Side-chain swaps in a nanobody against a bacterial HD domain-containing protein

The starting design is a 113-residue nanobody modelled against a largely helical patch of a bacterial HD domain-containing protein. Everything said here about structures and binding comes from computational prediction, not measurement.

Target sequence: MWSSLGKMIKNMSNQPLKKLVTDLYRRNKASLMKLPASLNMHYPYRSGYLEHILSMAKTGLRLAPHYNADSDLLLAGILLHGIGKVPELGDELVPDYSDEGHFIGHTVLGRDMVRESAAIIKDFPSDILSELEHMILCHEGAFESRFRSRPRTKEALLLQLLDNFDAKVAMFDRILREDSEEGDWTSRRNYFGTHLRKKPTDDDD

Starting nanobody sequence: DVQLQASGGGSVQAGGSLRLSCVASQNIQGIILAGWYRQVPGSQRERVALIYRDITDYAGSVEGRFTISRDNAKNSIYLQMNNLKPEDSAVYYCRAFRLQLYWGQGTQVTVSS

The two are predicted to dock like this:
């Protein structure tokens, strides 16, 4: 996973974005390799964060040229949208969403990390910084948030939709994999609130 | 790599005070988020206090008795602990964040009845 992300970063043409992502990932490698994507839902296991990020990056690099979006900006947004989970979740002894996670949240912390890292990079373009900060602040797709920023750029919209898409498919697959019900349908006691269709049962049934 | 050096622990009687200090071993220009955590042997670390810019947050068990502060120019984080109780006895760890996360080595606090 780490080496695959490294190759994608090396292939970036936008040098300020490449440096920003490289610097933050290098500094936080140990933490990033341990993080879940969430504590209870999608990718809730060790290194699940990087698995989610890699899945999004593979899909995002195909989506960007198809929709005439900025591939480097979308990739940077994908790689950095959850970086604030490092300070949000703390070390490997992570409790159920700590008071720290509820206090500030990874979205605001991640925006702070990007802004502070960009400030160290000489002549970092302010328009690129603003677009990346926008992507981070509005990447969560819940319309129920009272303080959510709505995506106002194509790359911000793609990131938000891709994050939700990847998370939902991963949860679906996890429910199918973990289900203990016999037959062709899962228990309805799951995130989706309905019976999910399994693959055909083995001959042993 | 940068490490945080925690100090100021020790033994006190219930109702006493201690001030913990945590200083970065190298200059880390500014601290965005800082915290103090504590751990009793055999338990998970628990959050005691956080500071983000000028906003503070405390665990309910210490609110009104403990005060977190920081000095970004000195790369230092402080915890003033007043009206200490035996249940405050633990190893206290500091944590600081700017571009990456730093943890301090623990300092023991022992409060006798």
């Amino acid at each position: 996973m780490w080496s695959s992300l490294g190759k994608m970063i090396k292939n970036m043409s936008n040098q300020p974005l490449k440096k920003l992502v490289t610097d933050l990932y290098r500094r936080n490698k140990a933490s990033l390799m341990k993080l879940p994507a969430s504590l209870n839902m999608h990718y809730p296991y060790r290194s699940g964060y990087l698995e989610h990020i890699l899945s999004m990056a593979k899909t995002g690099l195909r989506l960007a040229p198809h929709y005439n979006a900025d591939s480097d900006l979308l990739l940077a947004g994908i790689l950095l949208h959850g970086i604030g989970k490092v300070p949000e979740l703390g070390d490997e002894l992570v409790p159920d969403y700590s008071d720290e996670g509820h206090f500030i949240g990874h979205t605001v912390l991640g925006r702070d990390m990007v802004r502070e890292s960009a400030a160290i990079i000489k002549d970092f373009p302010s328009d690129i910084l603003s677009e990346l900060e926008h992507m981070i602040l509005c990447h969560e797709g819940a319309f129920e948030s009272r303080f959510r920023s709505r995506p106002r750029t194509k790359e911000a919209l793609l990131l938000q939709l891709l994050d939700n898409f990847d998370a939902k498919v991963a949860m679906f697959d996890r429910i199918l994999r973990e289900d203990s019900e016999e037959g062709d349908w899962t228990s309805r006691r799951n995130y989706f609130g309905t019976h999910l269709r399994k693959k055909p049962t083995d001959d042993d049934d | 790599d940068v490490q945080l050096q925690a100090s100021g622990g020790g033994s006190v009687q219930a109702g006493g005070s201690l001030r913990l200090s945590c200083v970065a071993s190298q200059n880390i220009q500014g601290i965005i988020l800082a915290g103090w955590y504590r751990q009793v042997p055999g338990s998970q670390r628990e959050r005691v206090a956080l500071i983000y810019r000028d906003i503070t947050d405390y665990a309910g068990s210490v609110e009104g008795r403990f005060t977190i502060s920081r000095d970004n120019a000195k790369n230092s984080i402080y915890l003033q602990m007043n009206n200490l109780k035996p249940e405050d006895s633990a190893v206290y760890y500091c944590r600081a964040f700017r571009l990456q996360l730093y943890w301090g080595q623990g300092t023991q606090v022992t409060v006798s009845s």

Residues are numbered sequentially along each chain, not by an antibody scheme. The nanobody's CDR2 gathers around the target's Phe103, with Tyr52 and Arg53 reaching target Asp112. In CDR1, Ile32 and Leu33 lie against target Glu100, Leu109, Asp112 and Glu116, while CDR3 spans target Arg27, Pro87, Met113 and Glu116. The binder's Arg45, Arg47, Arg95 and Arg98 form salt bridges to target Asp91, Asp99, Glu100 and Glu116, respectively. Each candidate is built on, and compared with, the best design so far, called the incumbent.

The first candidate has isoleucine in place of Leu50, a CDR2 residue resting on target Glu100 and Phe103. The swap is predicted to be tolerated, and the starting design remains the incumbent. Isoleucine keeps Phe103 but lets go of Glu100, and binder Arg47 loses its salt bridge. Meanwhile binder Ile32 gains target Met113 and binder Phe97 gains target Val86, so losses and gains may cancel.

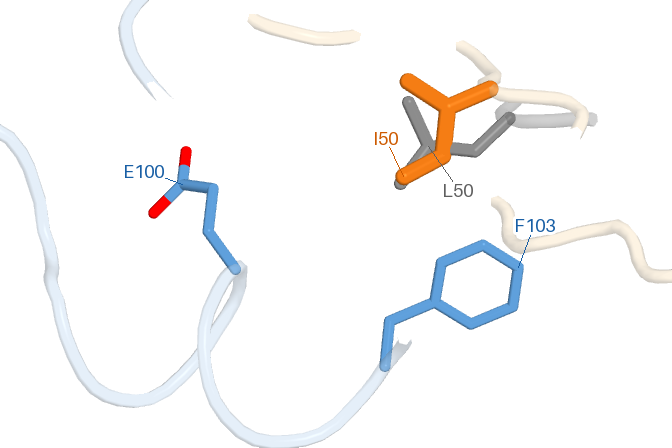
Isoleucine in place of Leu50 near target Glu100 and Phe103, with the old side chain gray, the new one orange and target residues blue. Dashes in these pictures mark polar contacts in a single prediction; the text counts only contacts that most of the models share.

Next comes serine in place of Asp57, another CDR2 neighbor of target Phe103. This candidate is expected to be a stronger binder and becomes the incumbent. Serine still touches Phe103, and the same Ile32 and Phe97 contacts appear. Aspartate may sit awkwardly beside the aromatic ring, but the contacts do not settle the cause, since those gains also accompanied a neutral swap.

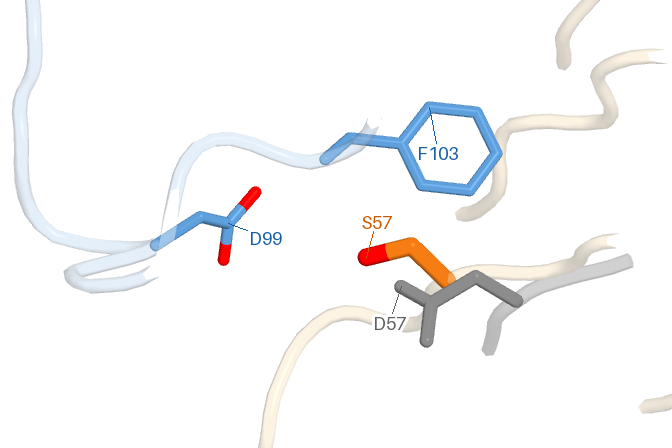
Serine in place of Asp57, with target Asp99 and Phe103.

One candidate combines leucine in place of Tyr52 with tyrosine in place of Leu101. Tyr52 lies against target Phe103, Ile104, Leu109 and Asp112 and hydrogen-bonds to the last, while Leu101, in CDR3, only grazes target Asp91. The pair is predicted to diminish binding. The nanobody shifts, Leu52 finds no lasting partner, and Tyr101 meets target Val86 and bonds to its backbone. Losing Tyr52's broad contact is a plausible cause, though the swaps cannot be separated.

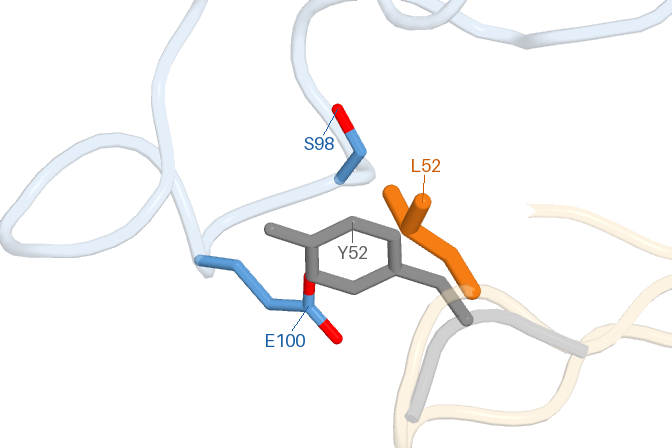
Leucine in place of Tyr52, with the old binder laid onto the new pose and target Ser98 and Glu100 drawn.

In CDR3, leucine goes in place of Phe97, whose ring contacts target Val86, Pro87 and Met113. The swap is predicted to be advantageous and is carried forward. Leucine keeps Pro87 and Met113 and trades Val86 for Leu109. Binder Leu101 now reaches target Pro87, while binder Leu33 leaves it. A smaller, more flexible hydrophobic side chain probably fits this nonpolar patch better than a rigid ring.

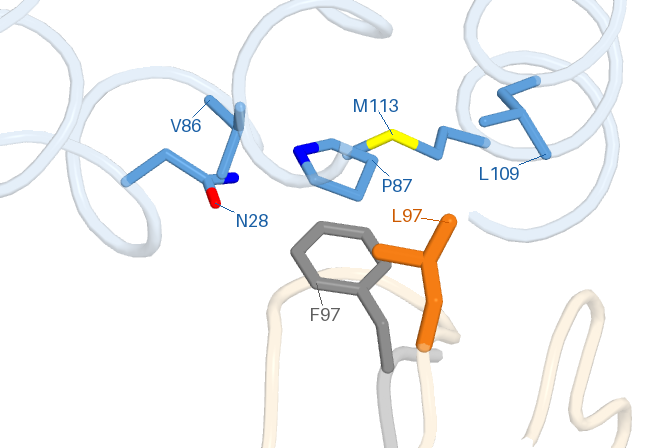
Leucine in place of Phe97, among target Asn28, Val86, Pro87, Leu109 and Met113.

Glutamate is then tried in place of Ser57, which touches target Phe103. Predicted binding is about the same, so serine stays. Glutamate also rests on Phe103. Because it restores a negative charge without evident cost, charge alone is unlikely to explain the earlier gain over aspartate; the longer side chain may simply place its carboxylate more comfortably.

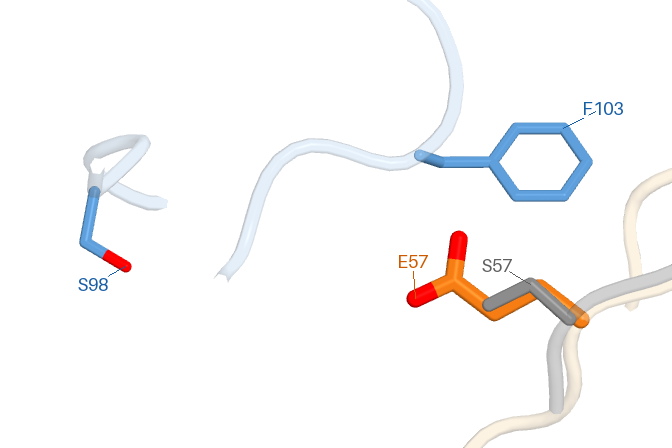
Glutamate in place of Ser57, with target Ser98 and Phe103.

Leucine in place of Ile55 alters another CDR2 contact with target Phe103. This is predicted to be tolerated, and the incumbent stands. Leucine leaves Phe103 and only brushes target Ile104, which suggests that position 55 contributes little through that contact.

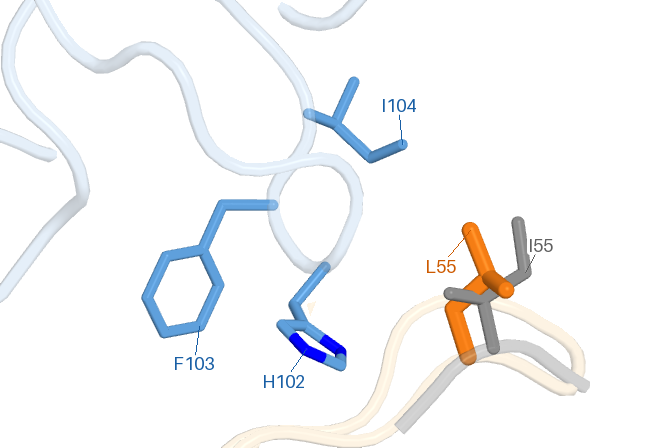
Leucine in place of Ile55, beside target His102, Phe103 and Ile104.

The next candidate has phenylalanine in place of both Tyr52 and Tyr102. The former still holds target Phe103, Ile104, Leu109 and Asp112; the latter, in CDR3, skims target Arg27. The candidate is expected to be a weaker binder. Phe52 lies against target Ile104, Val108 and Leu109 but loses Phe103 and, lacking a hydroxyl, the hydrogen bond to Asp112. Phe102 makes no stable contact, and binder Leu97 loses target Leu109. The missing hydrogen bond is a likely contributor, although neither swap is isolated.

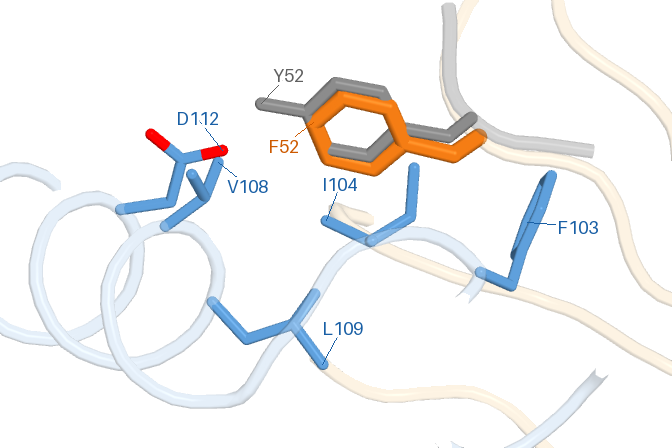
Phenylalanine in place of Tyr52, with target Phe103, Ile104, Val108, Leu109 and Asp112.

Histidine in place of Ile32 comes together with glutamine in place of Leu101. Ile32, in CDR1, nestles against target Asp112, Met113 and Glu116, and Leu101 rests on target Pro87. Together they are predicted to be severely damaging. His32 keeps Asp112 and hydrogen-bonds to Glu116 but loses Met113. Gln101 touches target Val86 and Pro87 and bonds to the Val86 backbone, while binder Tyr52 loses target Leu109. The new hydrogen bonds may not repay putting polar groups on nonpolar surface, but either swap could be responsible.

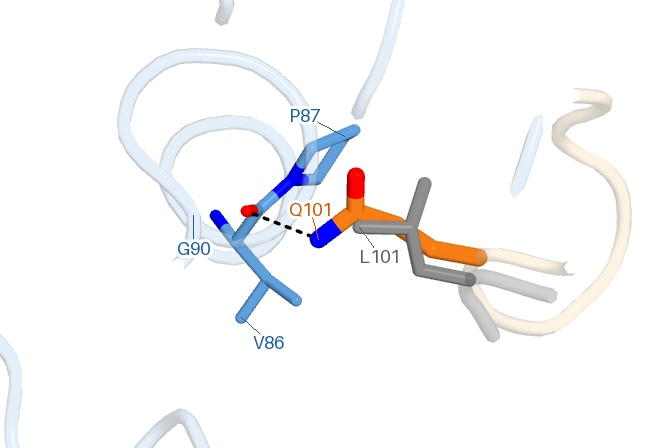
Glutamine in place of Leu101, near target Val86, Pro87 and Gly90.

Asparagine in place of Tyr52 is a single swap at the residue spanning target Phe103, Ile104, Leu109 and Asp112. It is predicted to diminish binding. Asparagine retains only Ile104, and binder Leu97 loses target Leu109. Although it can form hydrogen bonds, asparagine seems too short to reach Asp112 or cover the surface that the ring did.

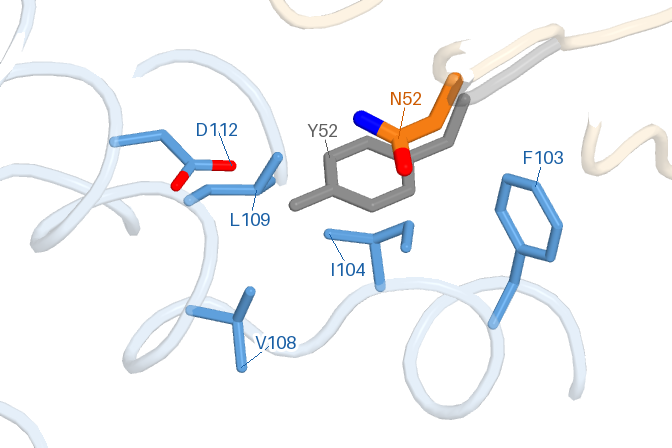
Asparagine in place of Tyr52, with target Phe103, Ile104, Val108, Leu109 and Asp112.

Alanine in place of Ser57 removes the hydroxyl from a residue beside target Phe103. Little change in binding is predicted, and serine is retained. Alanine touches target Glu100 instead, binder Leu50 loses Phe103, and binder Arg53 gains a salt bridge to target Asp112. With serine, glutamate and alanine all faring alike, the hydroxyl appears dispensable, and the earlier gain probably came from removing aspartate specifically.

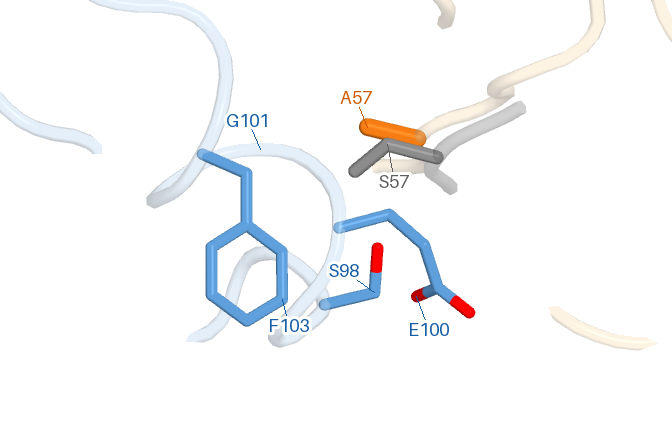
Alanine in place of Ser57, with target Ser98, Glu100, Gly101 and Phe103.

Phenylalanine is tried in place of Tyr58, a CDR2 residue with no lasting contact to the target. The swap is predicted to be tolerated and is not adopted. Phenylalanine likewise stays clear of the target, so the hydroxyl seems to matter little here.

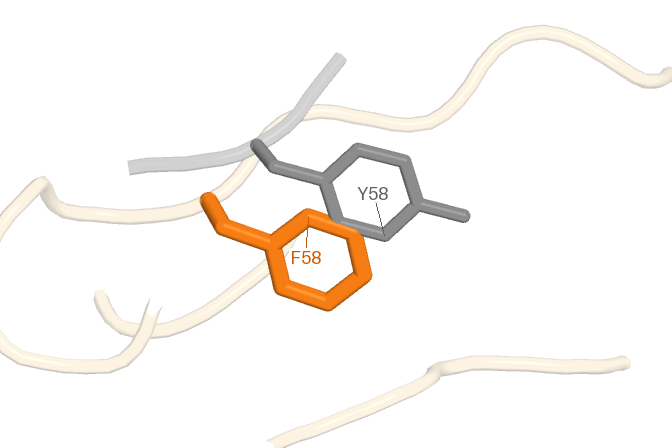
Phenylalanine in place of Tyr58, with no target residue close enough to be drawn.

Glycine in place of Gln100 changes a CDR3 residue that lies along target Arg27 and hydrogen-bonds to it. This candidate is expected to be a much weaker binder. Glycine loses Arg27 and merely grazes target Asn28. Binder Arg98 loses its salt bridge to target Glu116 and binder Leu50 leaves target Phe103, although Arg53 pairs with target Asp112. Removing the side chain probably costs a direct anchor and loosens the loop around it.

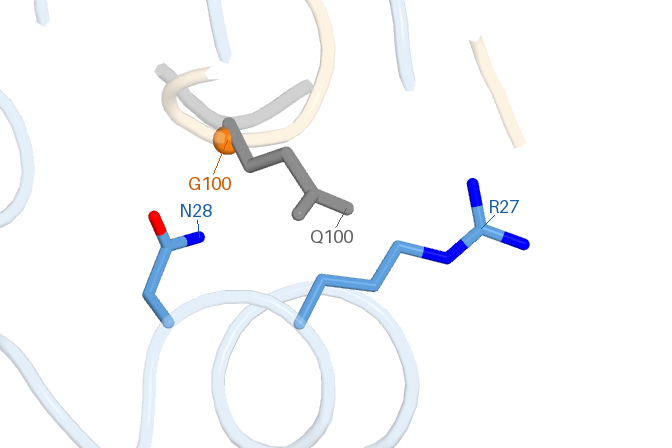
Glycine in place of Gln100, near target Arg27 and Asn28.

Aspartate goes in place of Tyr58, which sits off the interface. The swap is predicted to be damaging. Aspartate makes no stable target contact either, yet binder Leu50, Leu97 and Arg98 lose their links to target Phe103, Leu109 and Glu116, respectively, while the Arg53 salt bridge reappears. Since phenylalanine was tolerated, the ring may support the nanobody's own structure, making the effect indirect.

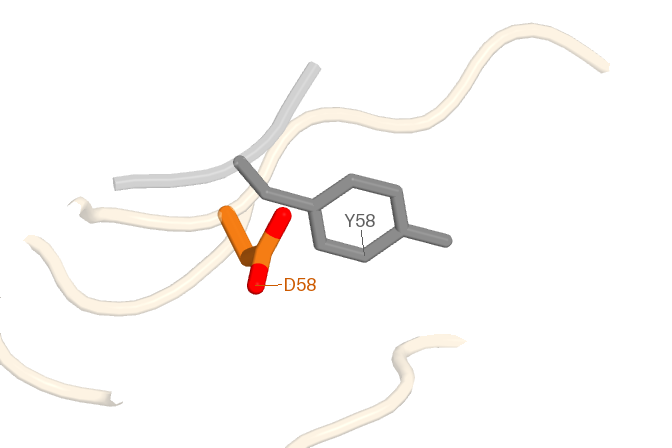
Aspartate in place of Tyr58, with no target residue near enough to be drawn.

Another candidate pairs arginine in place of Gly30 with valine in place of Leu101. Gly30, in CDR1, is only in fleeting contact with target Glu116, and Leu101 sits on target Pro87. The combination is predicted to boost binding, and both swaps enter the incumbent. Arg30 forms a salt bridge with Glu116, binder Arg98 also settles against that glutamate, and valine keeps Pro87. The added charge pairing is an appealing explanation, but valine may share the credit.

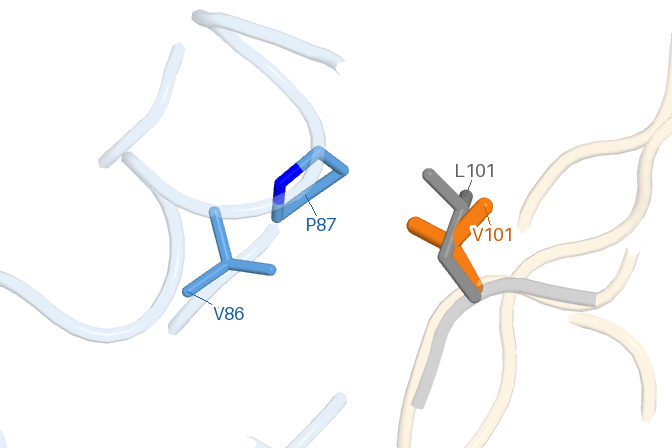
Valine in place of Leu101, with target Val86 and Pro87.

Isoleucine is then placed at position 52, in place of a tyrosine that now contacts target Phe103 and Ile104 and hydrogen-bonds to Asp112. A weaker binder is expected. The pose moves, isoleucine holds only Ile104, and binder Leu50 also slips off Phe103. Hydrophobic character alone apparently cannot replace tyrosine's reach and hydroxyl.

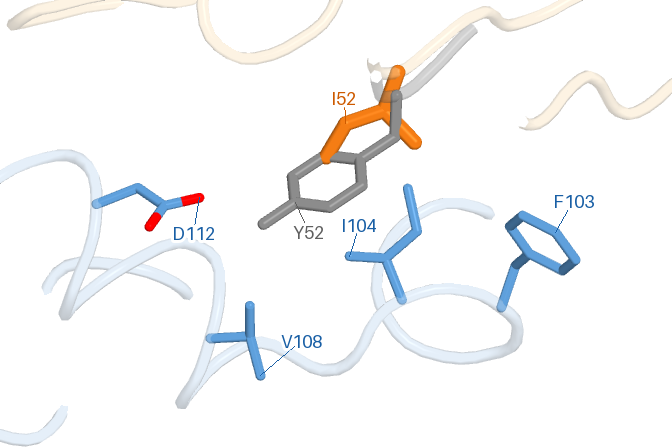
Isoleucine in place of Tyr52, with target Phe103, Ile104, Val108 and Asp112.

Tyrosine in place of Arg30 is combined with phenylalanine in place of Tyr52. Arg30 pairs with target Glu116, while Tyr52 engages target Phe103, Ile104 and Asp112. Binding is predicted to diminish sharply. Tyr30 scarcely reaches Glu116, and Phe52 lies on target Ile104 and Leu109 without Phe103 or the Asp112 bond. Polar links to both acidic residues vanish together, which probably explains the drop, though their shares are unknown.

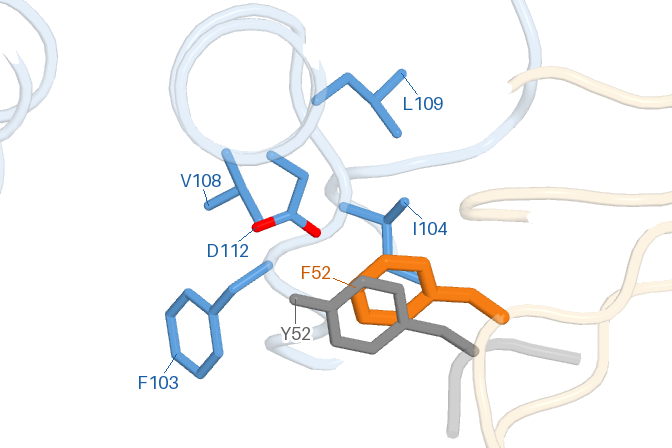
Phenylalanine in place of Tyr52, among target Phe103, Ile104, Val108, Leu109 and Asp112.

Aspartate is tried in place of Leu97, which sits against target Pro87 and Met113. The swap is predicted to be highly damaging. The complex no longer takes a reliable pose, so no new contacts can be assigned. Burying a carboxylate in a nonpolar patch, on a target face already rich in acidic residues, is likely to be costly.

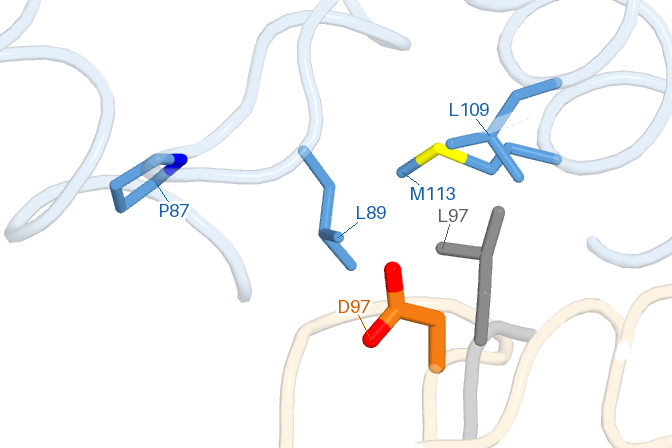
Aspartate in place of Leu97, with target Pro87, Leu89, Leu109 and Met113.

The best design overall has arginine in place of Gly30, serine in place of Asp57, leucine in place of Phe97 and valine in place of Leu101. It is expected to be a much stronger binder than the starting design, and its interface is predicted with confidence.

Final nanobody sequence: DVQLQASGGGSVQAGGSLRLSCVASQNIQRIILAGWYRQVPGSQRERVALIYRDITSYAGSVEGRFTISRDNAKNSIYLQMNNLKPEDSAVYYCRALRLQVYWGQGTQVTVSS

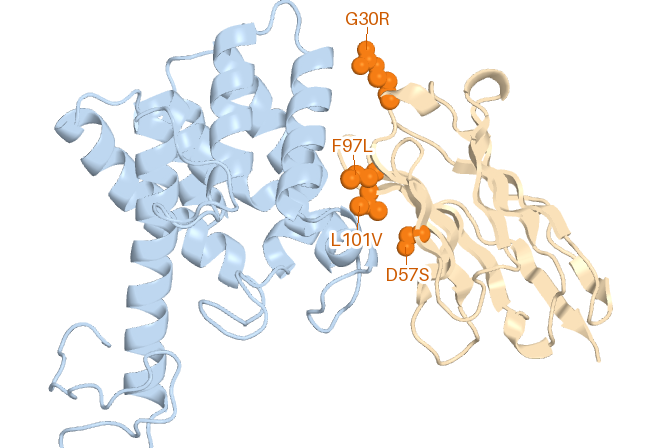
The whole final complex, with the target pale blue, the binder pale orange and side chains that differ from the start as orange spheres.

The predictions favor a binder that covers this target's nonpolar patches and answers the charged residues around them. The best-supported positions are binder 52, where tyrosine spans target Phe103 and Ile104 and bonds to Asp112; binder 97, where leucine suits target Pro87 and Met113; and binder 100, where glutamine lies along target Arg27. Arginines at binder 30, 47, 95 and 98 meet target Asp99, Glu100 and Glu116, although Arg30 was changed only alongside other swaps. The same caution applies to the apparent preference for nonpolar side chains at binder 32 and 101, against target Met113 and Pro87.

Around target Phe103 the predictions leave some freedom, with leucine or isoleucine at binder 50 and 55, and serine, alanine or glutamate at 57. They favor keeping an aromatic ring at binder 58 even though it lies off the interface. They argue against aspartate at 57, 58 or 97, glycine at 100, and giving up Tyr52, since every candidate without it is expected to be a weaker binder.